# Side-chain replacements in a minibinder for a PadR protein

The target was the transcription regulator PadR N-terminal domain-containing protein from Thermoprotei.

Target sequence: MMLRRRPFRRPMGPFRAPVRLRLIPNLLPLLIIWILREEEIKGSELEEEVKKRIERTPINVLYMTLRELEVRGFISSQGSGAPRERIYKITDRGRKLLEKRLEEMKTAKKVLDEILSGFQS

Starting binder sequence: STTARMRRIAQRFENAPAGSPRARRLRRRGERLFRRWLRRYVPDEREAAEYGRGFLAYFEEVERQQ

Predicted complex (target, then binder):
Amino acid sequence: MMLRRRPFRRPMGPFRAPVRLRLIPNLLPLLIIWILREEEIKGSELEEEVKKRIERTPINVLYMTLRELEVRGFISSQGSGAPRERIYKITDRGRKLLEKRLEEMKTAKKVLDEILSGFQS
Amino acid sequence: STTARMRRIAQRFENAPAGSPRARRLRRRGERLFRRWLRRYVPDEREAAEYGRGFLAYFEEVERQQ
């Protein structure tokens, strides 16, 4: 009787993760949409909320990220002048993006929980 | 992406000695990247000027803290 071995897939080590998990390294766009989920917020106040959750976010990166989200239709802004003086709100399309990203984060957490539980036992 | 590249430049700039040749190179890289970003995302010149003031203020603030 012959035993046959063939690889099903590449080995899954602690440093190898699904491509989607490895492609969610920047939490800033997700955090912005999360903060805006229930309320409109002025740019300067959004700076404060982001600082509370992410230790150091360069302010220029924050406003670049906000503009990209706006151009893509995930958020909108009201007012004129400096971006930090504008009022930002989530759009319906932004809510759909948030739902999709949260499902991806649940999958990532499940994998992380499995790894961490094996490490502790 | 352009914001990921800008984040890396900003982090390296924050770690470079203030006024050093490395800090000046990083700032110039950031300025070039930012101008390219503006052309794509903020075509209105008056609006782009508002973003530009914020960009300049960031680098000045980092140097002040050092």

All structures and effects on binding described here came from computational prediction, not from laboratory tests.

Trial 1. After R7L, E47D and F59N in the starting binder, the predicted interface was much less stable. Binder R7 had rested against target V61, E47 had formed a salt bridge with target R86, and F59 had grazed target N60. Aspartate keeps the charge of glutamate but has less reach, which may have mattered. The variant had no reliable placement, however, and was discarded.

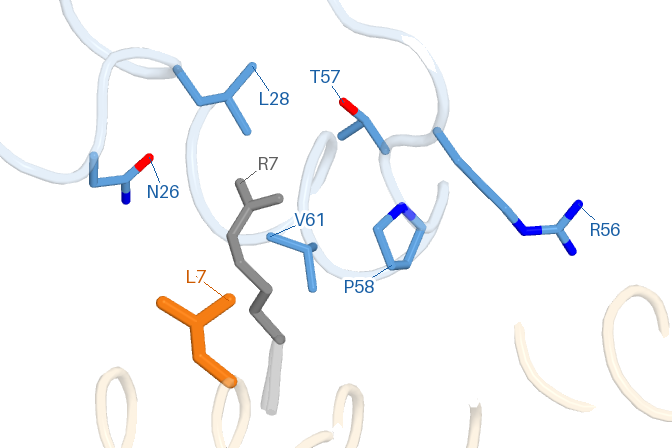
R7L overlaid on the earlier pose near target P58 and V61, with the old side chain gray, the new one orange and target residues blue. Dashes in these pictures mark polar contacts in a single prediction; the text follows the consensus of the predictions, so the two can differ.

Trial 2. With R7L, Y41E and E47K, the binder was predicted to hold the target far less firmly. Its position became uncertain, but charge offers a possible explanation. Y41E put an acid where a ring had met target E68 and V71, and E47K put a positive charge where an acid had paired with target R86. The starting design remained the best so far.

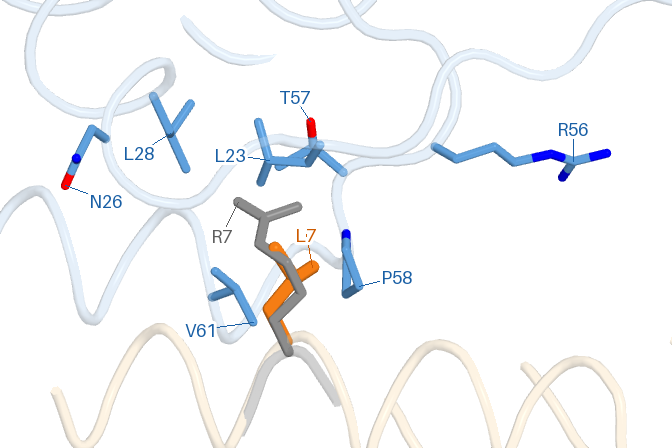
R7L with target L28, P58 and V61.

Trial 3. The prediction placed A10M with E50M far below the best design so far. Binder A10, in the first helix, had fitted against target P58, while E50, in the third, lay along target G81 and A82. Methionine may have crowded the first site or removed a useful charge from the second, but no dependable pose emerged to show either.

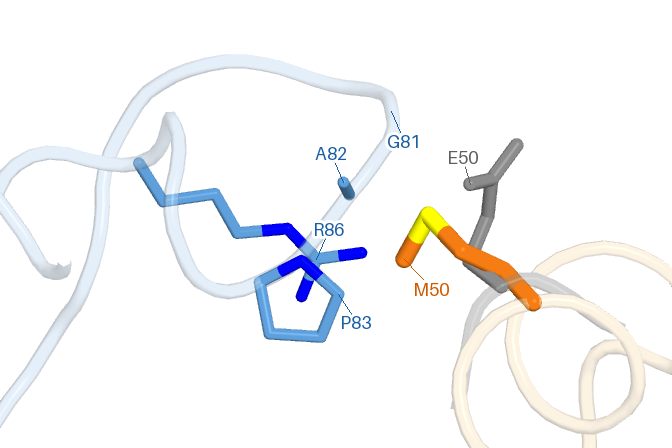
E50M overlaid on the earlier pose beside target G81, A82 and P83.

Trial 4. The modelled interface after T3A, F34L and Y51F was much less stable, with no well-defined pose. Binder T3 and F34 had both touched target M64, and Y51 had nestled against target Y63, R67 and P83. Each replacement trimmed a contacting side chain, in the last case by only a hydroxyl, so the loss could not be assigned to any one.

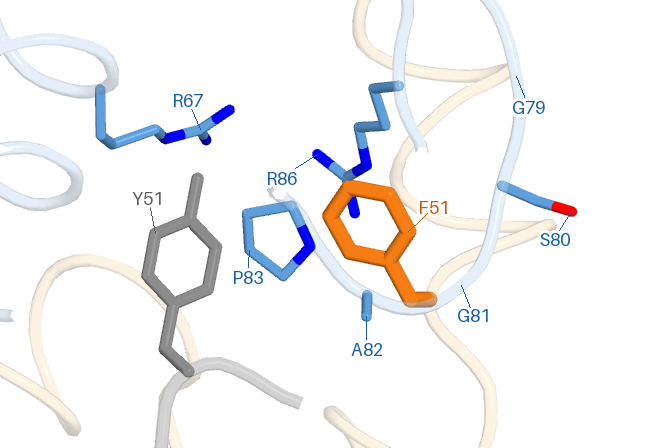
Y51F overlaid on the earlier pose near target R67, A82 and P83.

Trial 5. With E14Q and G52E, the binder was expected to hold the target more firmly. Binder E14 had formed a salt bridge with target R56. Neutral Q14 instead hydrogen-bonded to that residue's backbone, and binder N15 gained a hydrogen bond to R56 too. Position 52 made no lasting target contact before or after, although replacing flexible glycine may have steadied the third helix. Both replacements were carried forward.

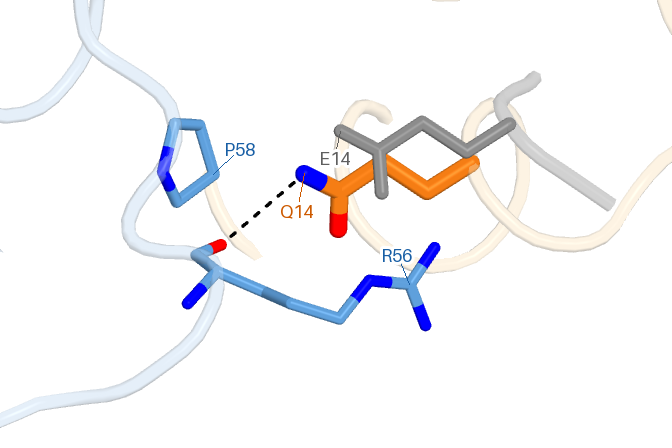
E14Q with target R56 and P58.

Trial 6. R7Y, E31D and Y41F together ranked above the best design so far in predicted binding. Where R7 had touched only target V61, Y7 spread across target L21, I24, P25, P58 and V61. A broad aromatic ring suits such a nonpolar patch, making this the likeliest source of the gain. Binder F41 kept the contacts of Y41, and position 31 stayed off the interface. Binder T3 traded a hydrogen bond with target E68 for contact with M64. All three replacements were retained.

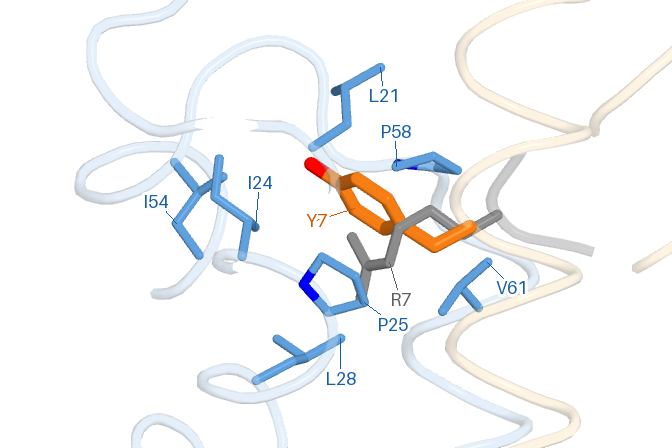
R7Y among target L21, I24, P25, P58 and V61.

Trial 7. After Q14V, F41Q and F59M, the computed interface was far less stable and the binder could not be placed reliably. Valine lacks the amide with which Q14 could bond to the backbone of target R56, and glutamine lacks the ring that F41 laid against target E68 and V71. Either loss may have counted for more than changing F59, which only brushed target N60.

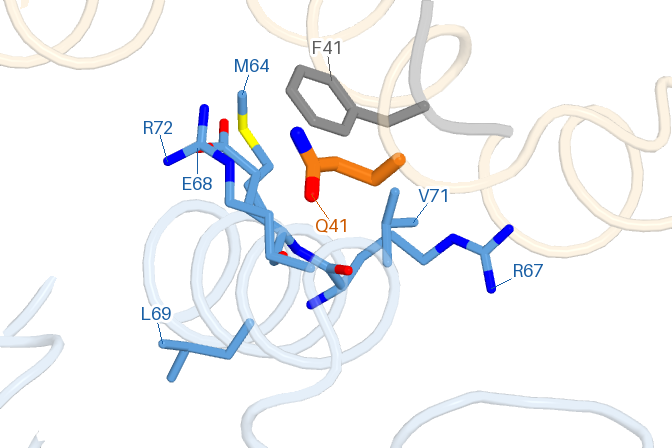
F41Q overlaid on the earlier pose near target R67, E68 and V71.

Trial 8. With T2M, A10R and Y58N, the modelled binder held the target less firmly. Binder position 2 still just grazed target M64, and R10 kept the contact with target P58 while also reaching N60. Binder Y58 had covered both P58 and N60, whereas the smaller asparagine met only N60. Losing the ring against proline plausibly outweighed anything arginine added, and the variant was dropped.

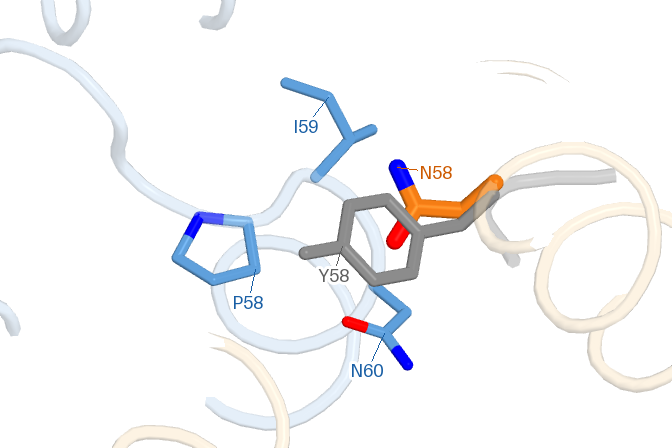
Y58N with target P58, I59 and N60.

Trial 9. Y7M, E47Q and Y51V fell far below the best design so far in the prediction, and gave no trustworthy pose. In the parent design, binder E47 paired with target R67, a salt bridge that neutral glutamine cannot make. The other replacements removed the rings covering the target's P25 patch and its Y63, R67 and P83 surface, so several supports may have gone at once.

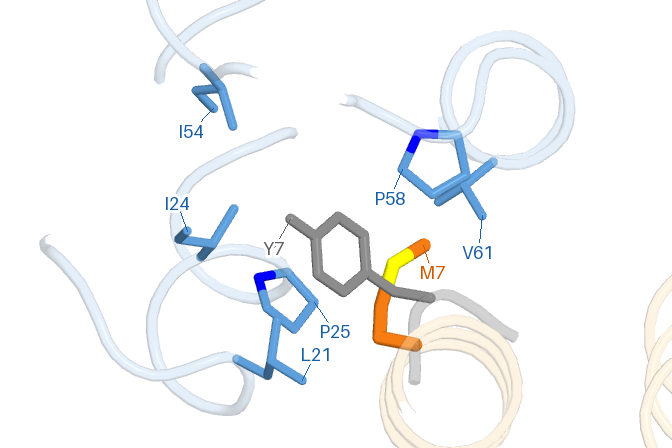
Y7M overlaid on the earlier pose near target I24, P25 and V61.

Trial 10. The interface predicted after A10L, W37N and Y51V was much less stable, and the binder sat in a different pose. Binder W37 had lain against target M64, R67 and E68 and hydrogen-bonded to E68, but N37 only skimmed target N60. Binder L10 met target R67 instead of P58, and V51 ended up grazing target L21 and P25. The smaller side chains at 37 and 51 may have been unable to keep the original alignment.

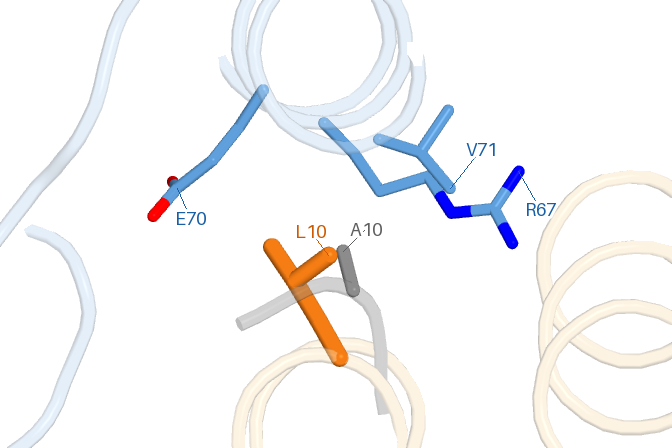
A10L near target R67, E70 and V71, with the old binder overlaid on the new pose.

Trial 11. With Y7I and W37H, the binder's predicted hold was far weaker and its placement unresolved. Isoleucine is nonpolar but lacks the flat face that Y7 presented to the target around P25. Histidine can form hydrogen bonds, but would probably cover less of target M64, R67 and E68 than tryptophan had.

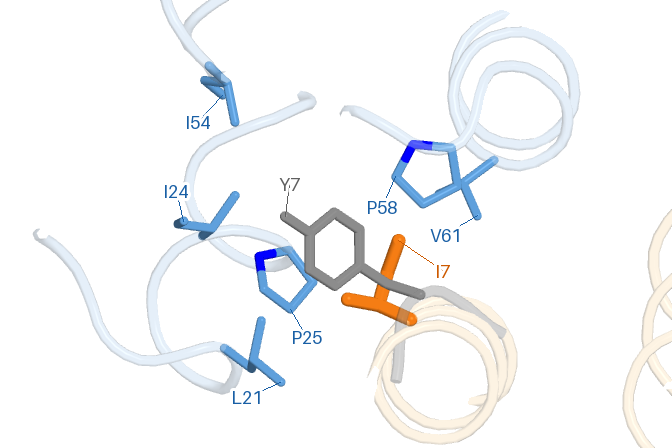
Y7I overlaid on the earlier pose near target L21, P25 and P58.

Trial 12. The prediction put T2L, T3A and Q11L about level with the best design so far. Binder L11 still touched target L21 but lost the contact with P58 and the hydrogen bond to the R56 backbone. Binder A3 kept target M64, added T65 and bonded through its backbone to E68, which also gained a hydrogen bond from binder S1 and a slight touch from L2. Binder Y7 exchanged target L21 for L28. Gains and losses may have cancelled, and the replacements were not kept.

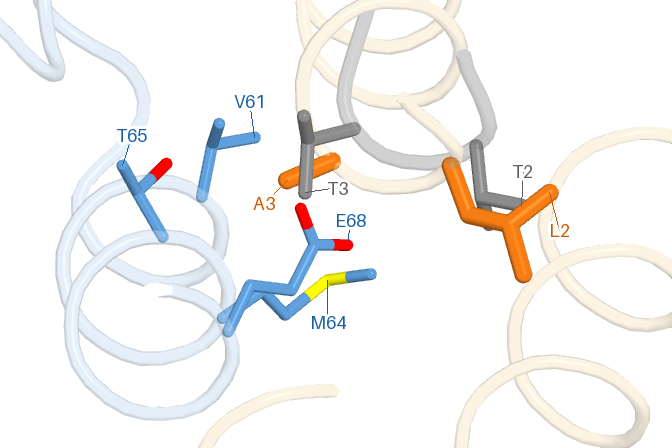
T3A and T2L with target M64, T65 and E68.

Trial 13. After T2L and F41Y, the modelled interface was about as stable as before. Binder L2 lost the faint contact T2 had made with target M64, and T3 switched from M64 to a hydrogen bond with target E68. Like F41, Y41 lay against target E68 and V71 and kept a backbone hydrogen bond with R67, suggesting that the hydroxyl mattered little. The best design so far was unchanged.

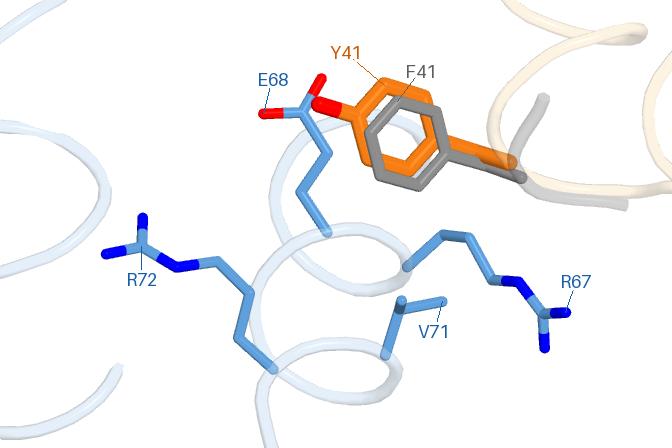
F41Y with target R67, E68 and V71.

Trial 14. With A4K, M6W and E50K, the binder was computed to hold the target much less firmly. Binder A4 had touched target P25, M6 had touched V61 and M64, and E50 had touched G81 and A82. The pose shifted, and none of the new side chains kept a stable contact. Extra bulk on the first helix may have displaced it, and added lysines may have suited this arginine-rich target poorly.

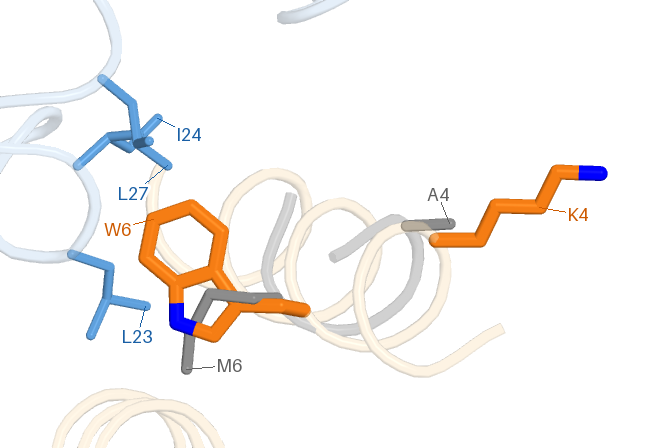
M6W and A4K near target L23, I24 and L27, with the old binder overlaid on the new pose.

Trial 15. Q14E with Y58S ranked below the best design so far in predicted binding. Binder E14 regained its salt bridge with target R56, but the hydrogen bonds to R56 from Q14 and N15 disappeared. Binder S58 lost target P58 and scarcely reached N60, while Y7 lost target L21. The result agreed with trials 5 and 8 in suggesting a preference for an amide at 14 and a ring at 58, without separating the two.

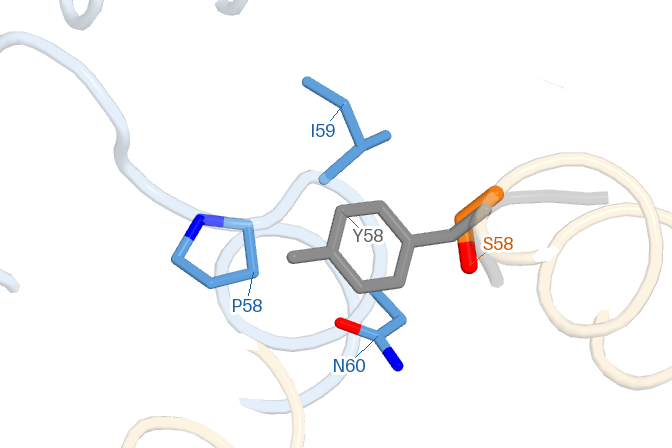
Y58S with target P58, I59 and N60.

Trial 16. The computed interface after A4F and W37D was far less stable, and no convincing pose was found. Phenylalanine may have been too large where binder A4 met target P25. Aspartate removed the broad ring of W37 and put a negative charge near its former partner, target E68, which could have repelled it.

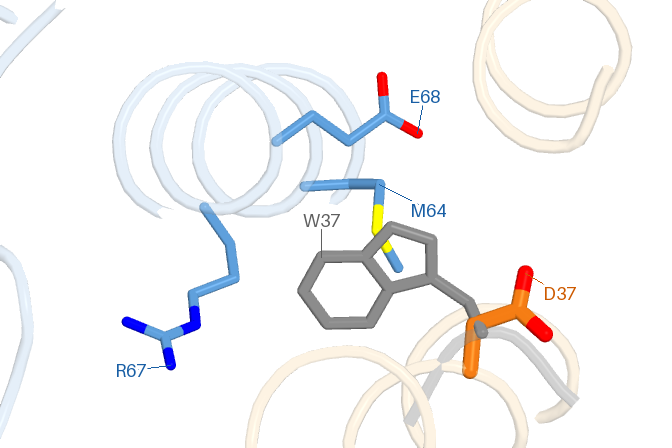
W37D with target M64, R67 and E68.

Trial 17. With T3N and Y51I, the binder was expected to hold the target far less firmly, and its pose was uncertain. Binder T3 had touched target M64, though alanine had been accommodated there in trial 12. Suspicion therefore fell more on isoleucine, which probably could not span target Y63, R67 and P83 as Y51 had.

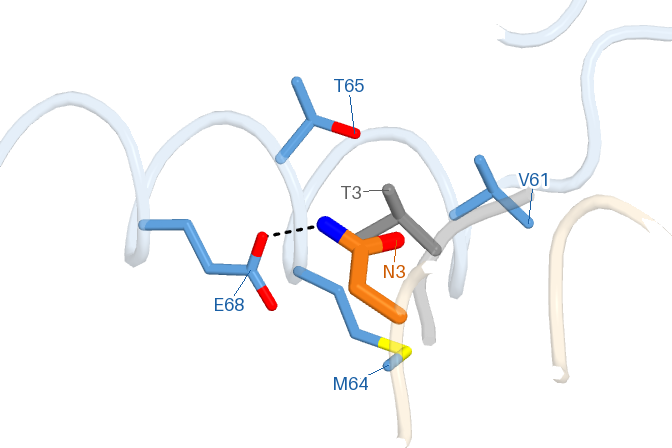
T3N with target V61, M64, T65 and E68.

Trial 18. The prediction placed W37Y with V42R far below the best design so far, without settling on a pose. Tyrosine kept position 37 aromatic but changed the ring's shape and the position of its hydrogen-bond donor, which may have spoiled the fit to target E68. In the binder's loop, V42 had rested on target R67, so arginine there risked bringing like charges together.

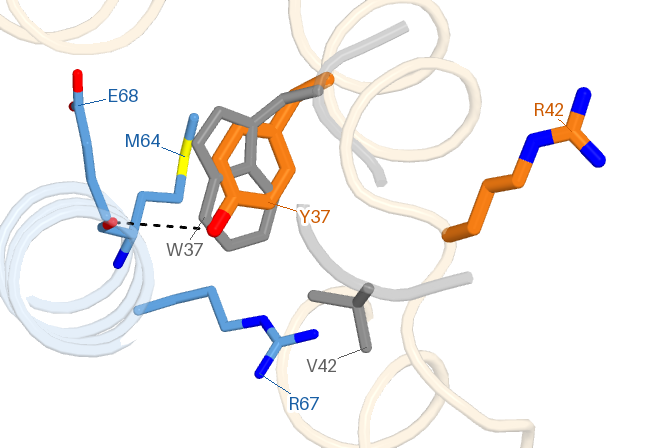
W37Y and V42R with target M64, R67 and E68.

Trial 19. After M6L, Y7V and Y51W, the predicted interface was much less stable and the pose shifted. Binder L6 kept target M64 but lost V61, V7 reached only P25 and V61, and W51 kept Y63 and R67 while exchanging P83 for M64. Binder A10 left target P58, N15 lost its bond to R56, and T3 traded M64 for a bond to E68. The smaller side chains probably loosened the first helix's fit, though tryptophan may also have contributed.

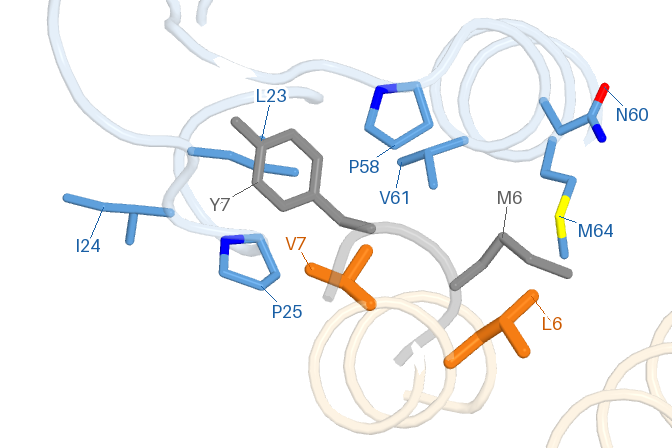
Y7V and M6L with target P25, V61 and M64.

The best design overall came from trial 6. It carried R7Y, E14Q, E31D, Y41F and G52E, and had a confidently modelled interface with far better predicted binding than the starting design.

Final binder sequence: STTARMYRIAQRFQNAPAGSPRARRLRRRGDRLFRRWLRRFVPDEREAAEYERGFLAYFEEVERQQ

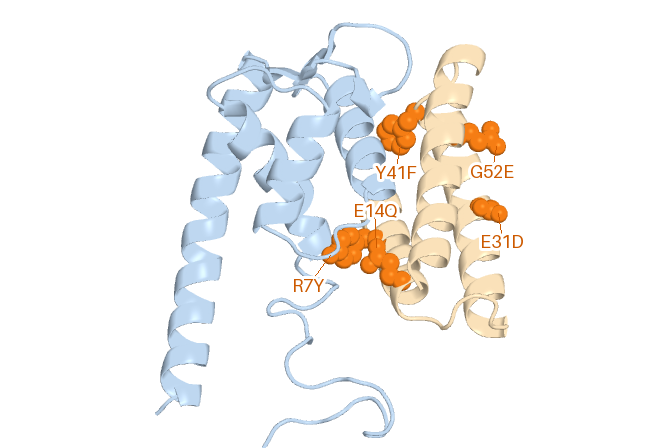
The final complex, with the target pale blue, the binder pale orange and side chains that differ from the start as orange spheres.

Because replacements were always made in groups, the preferences at single positions are inferences. On the binder's first helix, the predictions favor tyrosine at 7 over the target's nonpolar L21, I24, P25, P58 and V61 patch, flanked by small residues at 4 and 10 and methionine at 6. They also favor neutral amides at 14 and 15 that hydrogen-bond to target R56. Positions 2, 3 and 11 appeared more tolerant.

On the other helices, the predictions favor tryptophan at 37 against target M64, R67 and E68, and phenylalanine or tyrosine at 41 against E68 and V71. They favor tyrosine both at 51, against target Y63, R67 and P83, and at 58, against P58 and N60. Binder F34, V42, E50 and F55 supplied supporting contacts, and glutamate at 47 paired with a target arginine.

The changes to avoid, by these predictions, are shrinking the aromatic side chains, adding bulk at 4 or 6, and placing acids near target E68 or bases near target R67 and R86. Even a similar ring may not serve at 37 or 51, since every variant that altered either position was predicted to bind far less well.